# Substitutions in a minibinder against a bacterial DUF3846 domain-containing protein

The target is a DUF3846 domain-containing protein from bacteria.

Target sequence: MSHKAVLVPVGDMPRIVEVETYKDIQRYVGGNIEPCSWVFDDAPSVYVNEEGKFTCRPNRAIYATDKDAGKVTWDGKKIKEGDLLDILFGDFVCIGFDPETGEDRDISDDEIQLVIERFGSYESIDSGVIETLKIQLGAAGDRA

Starting binder sequence: MNAEELRRRIESALAKQGLPPEVVDKIRSLINIAVEMVKNAPPEEKERLASSFLVYIFSLIGIYVKYYARQ

Predicted starting complex, target first:
């Protein structure tokens, strides 16, 4: 049984796709998948390429909301609303998650709205400068 | 934050992790490049650029720490 999901491609608008098995998610992201449960607290789940920070182009920035305020960075600085939290790399997939069964389900209309609100625009300038740094990482050493 | 603070924050976080020297050297290469890009950026872009580099480099450090914790 296929499930309705949302693909968020690099440099493009989110769009509806179908996922029958997690192999389809692997195909969309171009590799093994890694969950980003913290983005939407699995409503919907977000799956990225697990090696995306090494092998993929920057896609979307994640900025702190008011629920993130007071959390701390790796070096102990407090996070403020609007601070950059993370950058998601490569095409990624948002799909419904059933916490009782632990299985995927259709992304709901409310969840599609959340994805479009958060990822409906894409950023080229920050992506370009991060891509420059990522290319230098490859030149300086071991990607694998 | 400015370029000097960017360097200081990443160097401090990196020093605490006990990563292999070759990984530390790779990250330090990135720090040097990132710092120079922030120094050369237009003034109105420096804060945003430094934040982007901090987040990206912190995420890389986290990936390396996770990988070597499995050893």
């Amino acid at each position: 049984m296929s499930h309705k999901a949302v693909l968020v491609p690099v440099g493009d608008m989110p769009r509806i796709v179908e996922v029958e098995t997690y192999k389809d998610i692997q195909r969309y992201v171009g590799g093994n998948i890694e969950p980003c449960s913290w983005v939407f607290d699995d409503a919907p789940s977000v799956y990225v390429n697990e090696e995306g920070k090494f092998t993929c182009r920057p896609n979307r920035a994640i900025y702190a909301t008011d629920k993130d305020a007071g959390k701390v960075t790796w070096d102990g600085k407090k996070i403020k609303e609007g601070d950059l939290l993370d950058i998601l790399f490569g095409d990624f997939v948002c799909i419904g998650f059933d916490p009782e069964t632990g299985e995927d389900r259709d992304i709901s209309d409310d969840e599609i709205q959340l994805v479009i609100e958060r990822f409906g625009s894409y950023e080229s300038i920050d992506s370009g400068v991060i891509e420059t740094l990522k290319i230098q990482l490859g030149a300086a050493g071991d990607r694998a | 934050m400015n370029a000097e603070e960017l360097r200081r924050r990443i160097e401090s976080a990196l020093a605490k992790q006990g990563l292999p020297p070759e990984v530390v050297d790779k990250i330090r290469s990135l720090i040097n490049i990132a710092v120079e890009m922030v120094k050369n950026a237009p003034p109105e872009e420096k804060e945003r650029l430094a934040s982007s580099f901090l987040v990206y480099i912190f995420s890389l450090i986290g990936i390396y720490v996770k990988y070597y914790a499995r050893q």

All structures and changes in binding described here come from computational prediction, and none has been measured in a laboratory.

## Binder helix 3 and the target's W74 loop

Q: Round 1 makes the substitution S52I in helix 3 of the starting binder. The serine only grazes the target's L84, I87, D126 and I130. What does isoleucine do here?

A: Computed binding goes up, and this variant becomes the current lead. I52 rests against target I130, while binder F53 gives up its own contact with that residue. A hydrophobic side chain probably fills this largely nonpolar space better than a small, polar one.

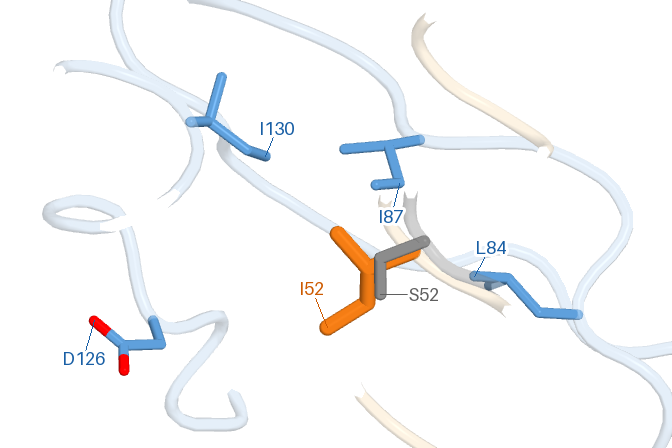
S52I is shown with target L84, I87, D126 and I130, with the old side chain in gray, the new one in orange and the target's residues in blue. Dashes in these pictures mark polar contacts in a single prediction; the discussion ignores those that don't recur across predictions.

Q: Round 2 tries F58Y in helix 3, where the phenylalanine lies against the target's W74 and D75. How does an added hydroxyl fare?

A: It underperforms in silico, so F58 stays. Y58 still meets target W74 and hydrogen-bonds to target D75, but binder Q17 loses touch with the tryptophan. The new bond may not repay the cost of taking the hydroxyl out of water.

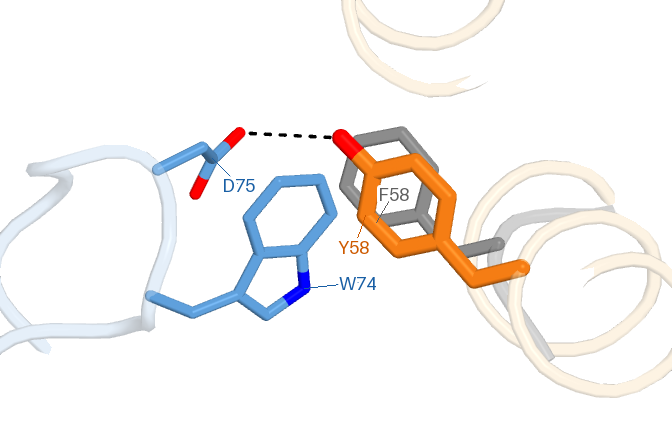
F58Y is shown with target W74 and D75.

Q: Round 3 makes A13V in helix 1, where the alanine touches the target's W74. What follows from the larger side chain?

A: The substitution is computed to be favorable and joins S52I in the current lead. V13 reaches both W74 and D75 of the target, and binder R9 gains packing against that aspartate. The extra methyl groups likely make a snugger fit with this loop.

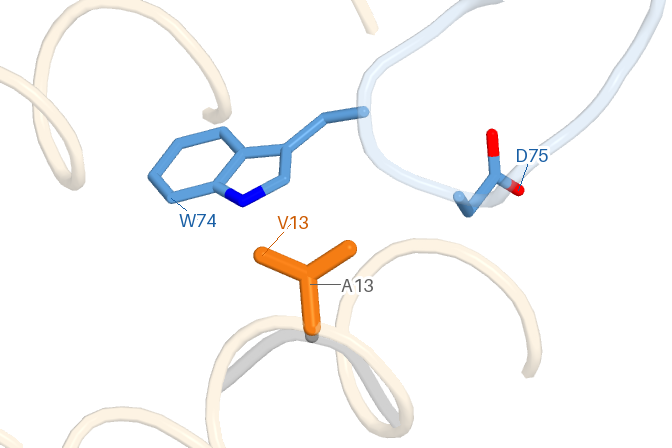
A13V is shown with target W74 and D75.

Q: Round 4 tries Y67R in helix 3. In the current lead, the tyrosine has no lasting contact with the target. Does arginine change anything?

A: Computed binding is about the same, and Y67 is retained. R67 forms a salt bridge with target E51 and leans on target F54. These contacts may be too exposed to water to add much.

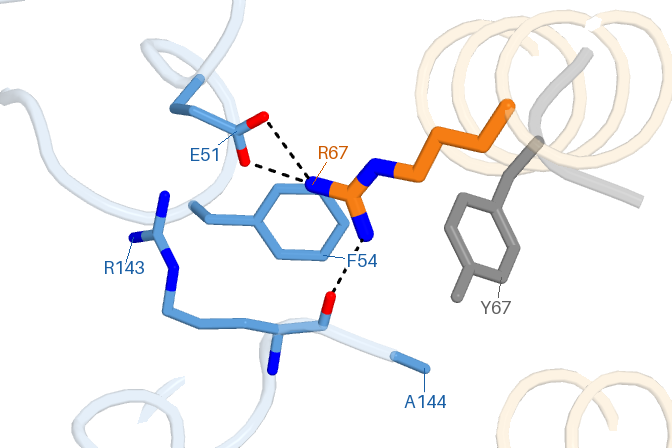
Y67R is shown with target E51, F54, R143 and A144.

Q: Round 5 tries G62L in helix 3, where the glycine just brushes the target's W74. What is the effect of adding a side chain?

A: It is expected to reduce affinity, so G62 remains. L62 does sit against target W74, but binder Y64 comes away from target F54. Making room for leucine may shift the helix at the expense of packing elsewhere.

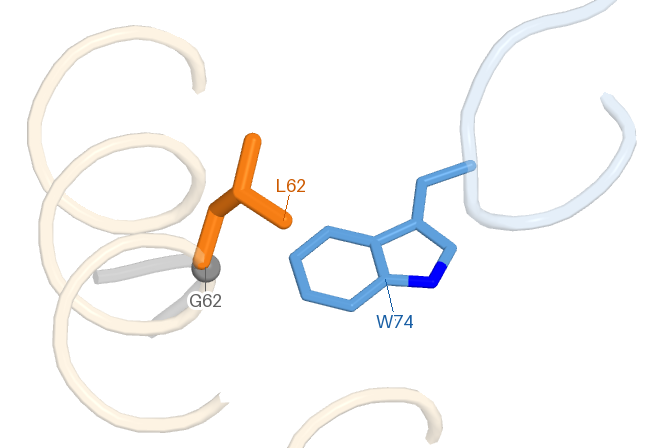
G62L is shown with target W74.

## Around the target's E50, K53 and F54

Q: Round 6 tries I63K in helix 3. The isoleucine lies across the target's K53 and F54. How does a charged residue compare?

A: The two perform about equally in silico, and I63 stays. K63 keeps the contact with target F54, forms a salt bridge with target E34 and hydrogen-bonds to the backbone of target E50. These polar gains perhaps only offset the lost packing against target K53 and the cost of partly burying a charge.

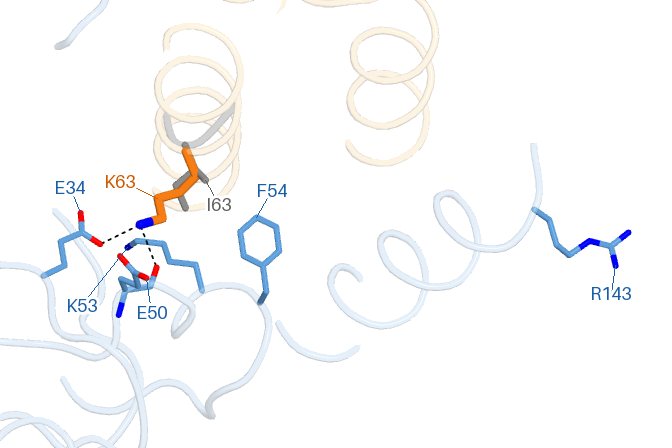
I63K is shown with target E34, E50, K53, F54 and R143.

Q: Round 7 makes S59G in helix 3, where the serine presses against the target's K53. What happens when the side chain is removed?

A: The variant outperforms the current lead in silico, so S59G is carried forward with S52I and A13V. G59 hardly meets target K53, and binder L60 picks up a contact with that lysine as binder I63 loses one. Glycine usually costs helix stability, but here it probably lets the helix settle closer to the target.

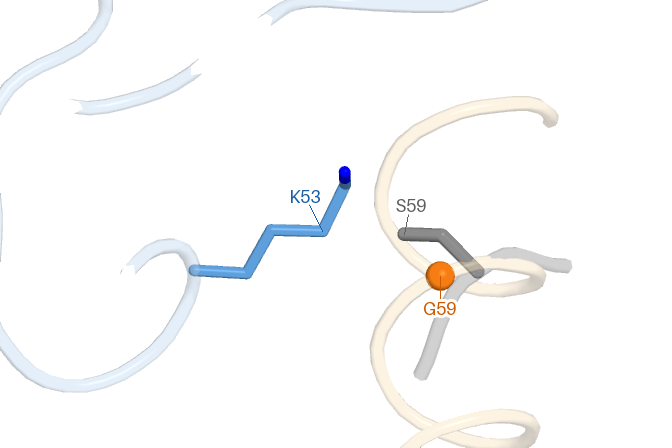
S59G is shown with target K53.

Q: Round 8 tries R70K near the end of helix 3, where the arginine forms a salt bridge with the target's E50. Does the kind of positive side chain matter?

A: Predicted affinity is essentially unchanged, and R70 is kept. K70 makes only glancing contact with target E50, which suggests that the salt bridge contributes little.

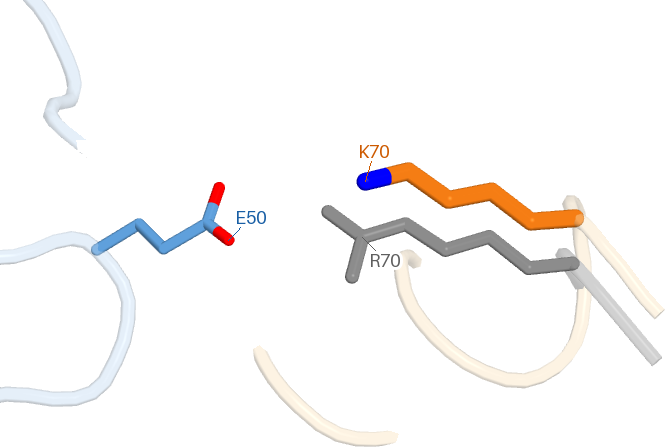
R70K is shown with target E50.

## Binder helix 2 beside the target's Q136

Q: Round 9 tries I33P in helix 2. The isoleucine rests on the target's L133 and Q136. What does a proline do in this helix?

A: The substitution is computed to be roughly neutral and is not adopted. P33 still touches target Q136, while binder A34 and M37 take over the contact with target L133. Proline often distorts a helix, but repacking by these neighbors seems to compensate.

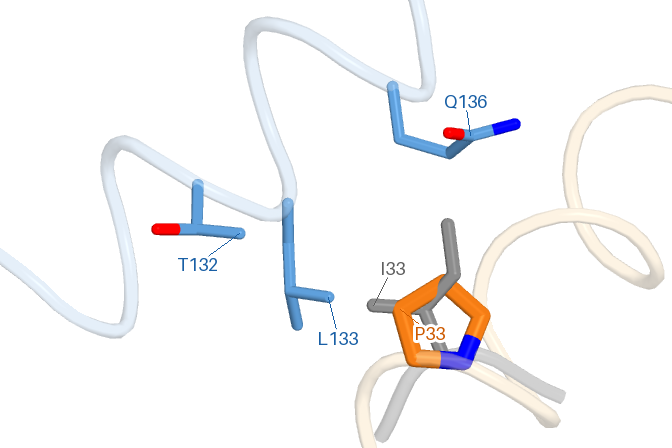
I33P is shown with target T132, L133 and Q136.

Q: Round 10 tries I33A, replacing the same isoleucine against the target's L133 and Q136. How does alanine fare?

A: Computed binding goes down sharply, and I33 stays. The prediction finds no reliable bound arrangement. Lost hydrophobic surface may play a part, but proline is also smaller than isoleucine and is tolerated, so the contacts do not fully explain the difference.

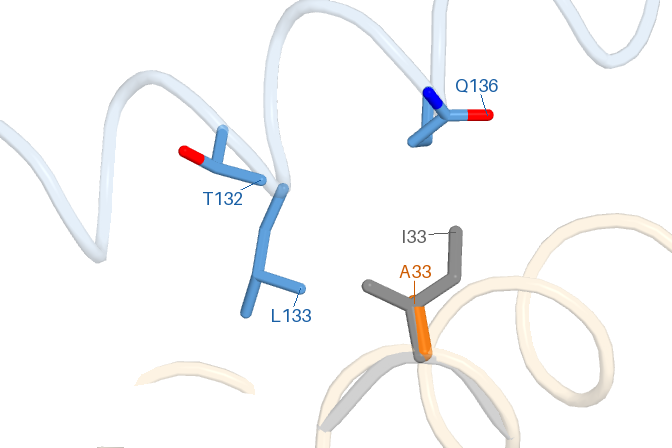
I33A, laid onto the earlier design's pose, is shown with target T132, L133 and Q136.

## Near the target's charged K53, D75 and D142

Q: Round 11 tries G59T in helix 3, where the glycine only skims the target's K53. What does threonine bring?

A: It is computed to be strongly unfavorable, so G59 remains. T59 contacts target K53, but binder L60 loses that lysine and binder Y64 loses target F54. The branched side chain probably props the helix away from the surface.

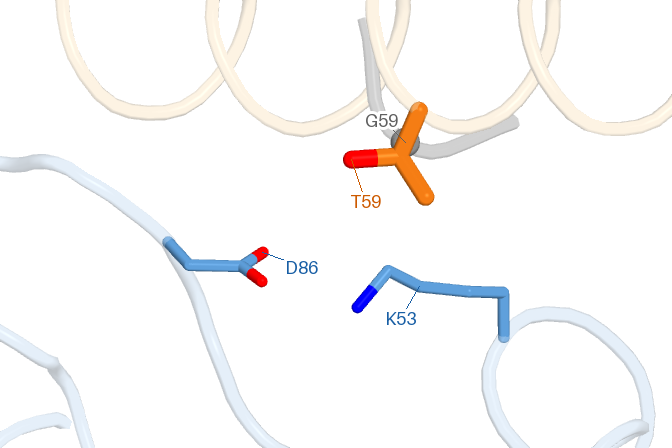
G59T is shown with target K53 and D86.

Q: Round 12 tries R9Y in helix 1. The arginine lies along the target's D75 and K77 and forms a salt bridge with the aspartate. How does tyrosine compare?

A: It underperforms by a wide margin in silico, and R9 is retained. Y9 touches both target residues, but a hydrogen bond replaces the salt bridge. Binder V13 also loses target D75, and binder F58 loses target W74. The missing charge and looser hold on this loop likely outweigh gains elsewhere, which include a salt bridge from binder R48 to target D126.

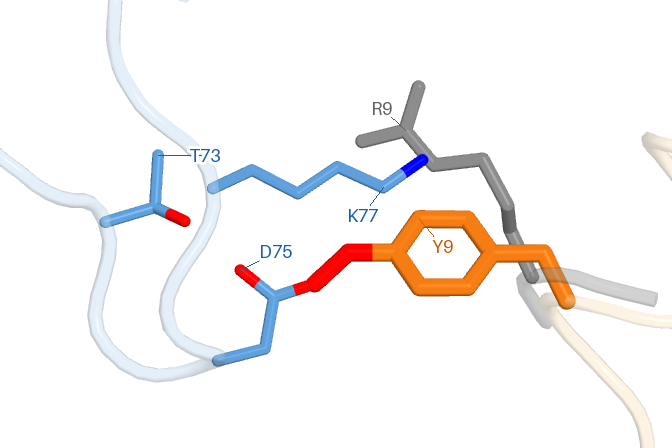
R9Y is shown with target T73, D75 and K77.

Q: Round 13 tries K26Y in helix 2. The lysine hydrogen-bonds to the backbone of target G141 and forms a salt bridge with target D142. What does an aromatic ring do here?

A: It is expected to reduce affinity greatly, so K26 stays. The variant cannot be placed on the target with confidence. Tyrosine lacks the charge to pair with the aspartate, and its rigid ring may fit poorly where a flexible lysine reaches.

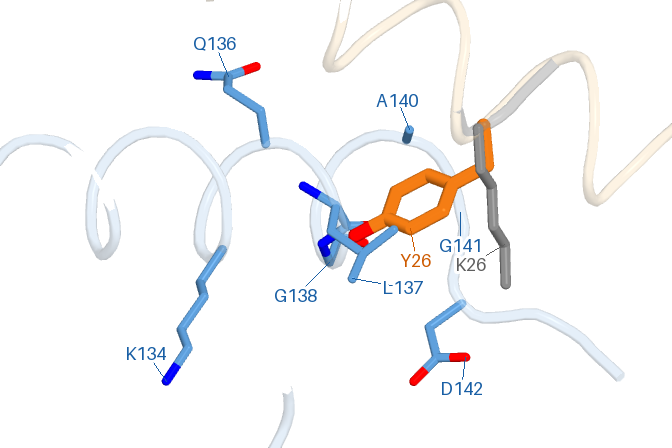
K26Y, laid onto the earlier design's pose, is shown with target residues including L137, G141 and D142.

Q: Round 14 tries G59Y, at the helix 3 glycine that lightly touches the target's K53. How does a long, flat side chain fare?

A: Computed binding falls steeply, and the current lead stands. Y59 lies against the target's K53 and F54, while binder L60 and Y64 lose their respective contacts with them. The salt bridge from binder K66 to target E34 also disappears. The ring appears to make its contacts by displacing those of its neighbors.

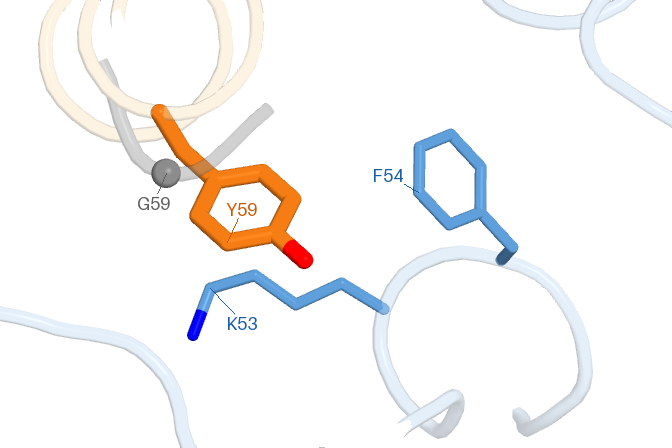
G59Y is shown with target K53 and F54.

Q: Round 15 tries G59I, again where glycine makes faint contact with the target's K53. What about a purely nonpolar side chain?

A: It is computed to be highly unfavorable, and G59 is kept. Binder I59 and I63 touch target K53, but binder Y56 and L60 no longer pack against it, and binder Y64 leaves target F54. Serine, threonine, tyrosine and isoleucine all trail glycine, which points to a lack of room whatever the polarity.

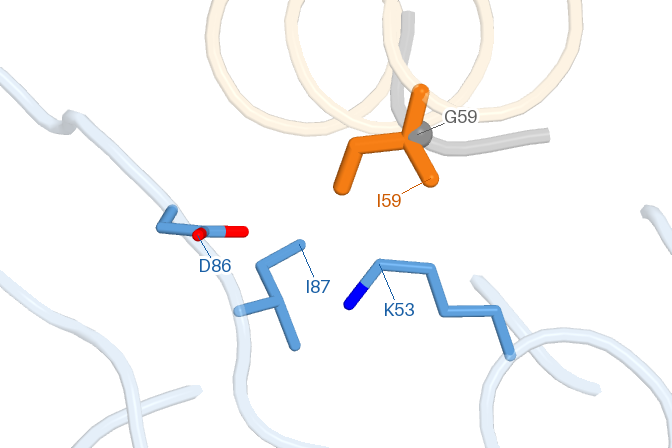
G59I is shown with target K53, D86 and I87.

## The target's L133 helix and E50 loop

Q: Round 16 tries L30K in helix 2, where the leucine nestles against the target's L133, Q136 and L137. What is the effect of lysine?

A: The variant heavily underperforms in silico, so L30 remains. No dependable model of the complex emerges. A likely cause is that a charge now faces two target leucines, which offer it no polar partner.

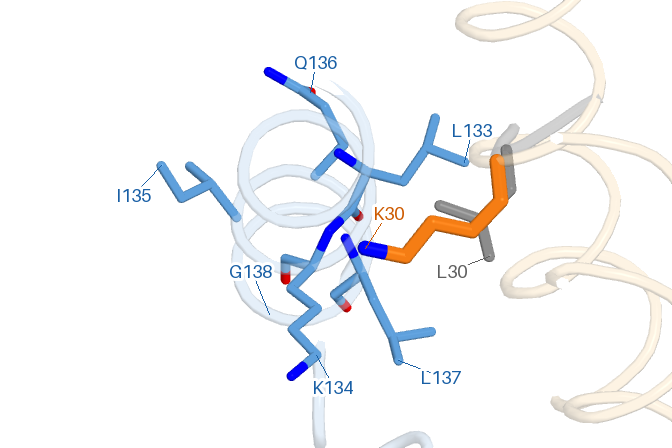
L30K, laid onto the earlier design's pose, is shown with target residues including L133, Q136 and L137.

Q: Round 17 tries R70Y, replacing the helix 3 arginine that pairs with the target's E50. How does the design respond?

A: Predicted affinity drops a long way, and R70 stays. The binder's position becomes uncertain, so there are no new contacts to read. Losing the salt bridge is unlikely to be the whole reason, since lysine gives it up at no evident cost. The positive charge or the ring's bulk may matter, but the cause is unresolved.

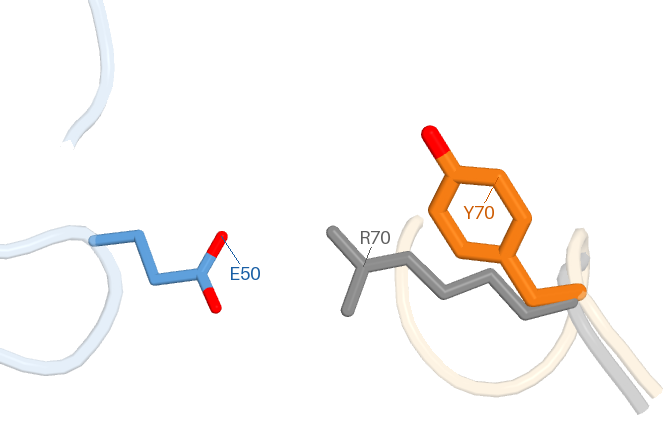
R70Y, laid onto the earlier design's pose, is shown with target E50.

Q: Round 18 tries I52W in helix 3, where the isoleucine sits against the target's I130. What does a larger hydrophobic residue do?

A: Computed binding goes far down, and I52 is retained. The prediction yields no trustworthy complex. Since isoleucine ranks above both serine and tryptophan, the space probably suits a medium-sized nonpolar group and is too tight for an indole ring.

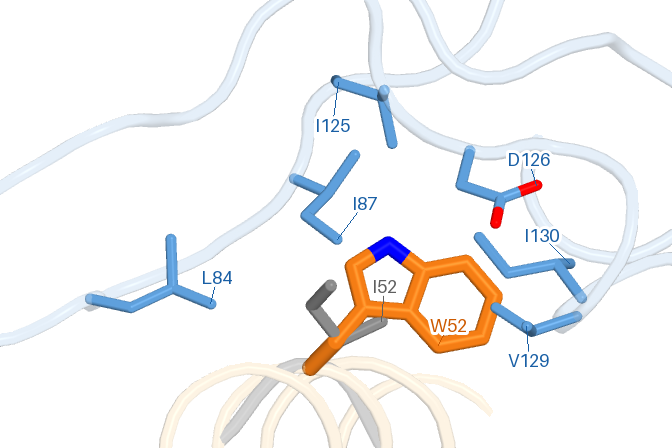
I52W, laid onto the earlier design's pose, is shown with target residues including L84, I87, V129 and I130.

Q: Round 19 tries Y56W in helix 3. The tyrosine hydrogen-bonds to the backbone of target K53 and is surrounded by the target's K53, F89, I130, L133 and K134. How does a different aromatic residue compare?

A: It is expected to reduce affinity severely, so Y56 stays. The variant has no well-defined position on the target. Tryptophan lacks the hydroxyl for the backbone bond, and its broader ring probably crowds this site.

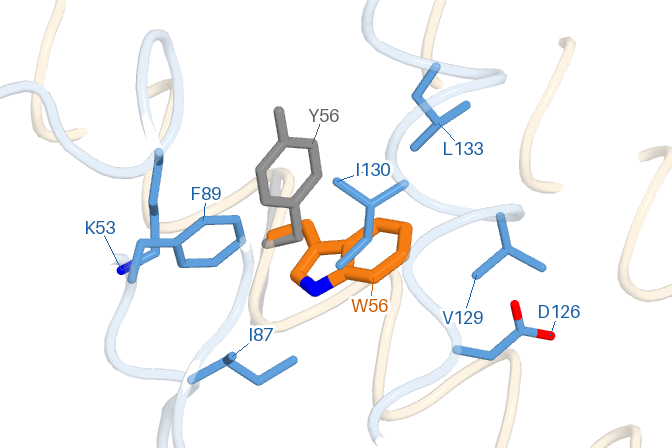
Y56W, laid onto the earlier design's pose, is shown with target residues including K53, F89, I130 and L133.

## The whole interface

The best design of the series carries A13V, S52I and S59G, and it far outperforms the starting binder in silico, with a confidently predicted interface.

Its sequence is: MNAEELRRRIESVLAKQGLPPEVVDKIRSLINIAVEMVKNAPPEEKERLASIFLVYIFGLIGIYVKYYARQ

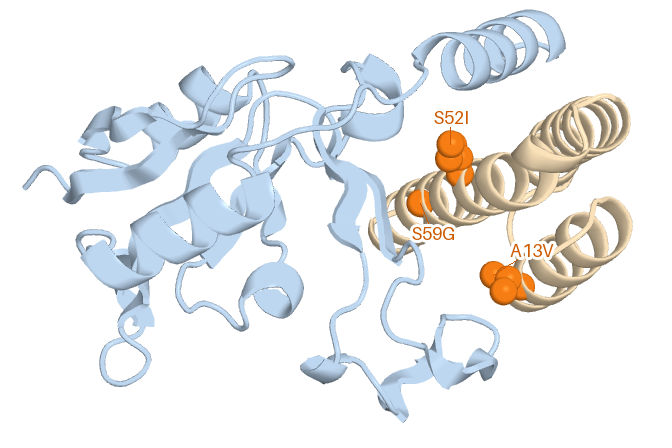
The final complex is shown with the target in pale blue, the binder in pale orange and the A13V, S52I and S59G positions as orange spheres.

The predictions favor a closely fitted hydrophobic center against the target helix bearing I130, L133 and L137. On the binder, this means a medium-sized aliphatic residue at 52, leucine at 30, and tyrosine at 56, which also bonds to the backbone of target K53. Position 33 accepts isoleucine or proline, but not alanine. Glycine is preferred at 59, apparently so that binder L60 and Y64 can lie close to the target's K53 and F54.

At the target's W74 and D75, the predictions favor valine at binder position 13, phenylalanine at 58 and glycine at 62. They also favor positive side chains at 9 and 26, facing target D75 and D142, and either arginine or lysine at 70. Added salt bridges from 63 or 67 bring no clear computed benefit.

The changes most strongly disfavored are added bulk at 59, tryptophan at 52 or 56, lysine at 30, alanine at 33, and tyrosine in place of the positive residues at 9, 26 and 70. On this target, a new contact needs to be weighed against the neighboring contacts it may displace.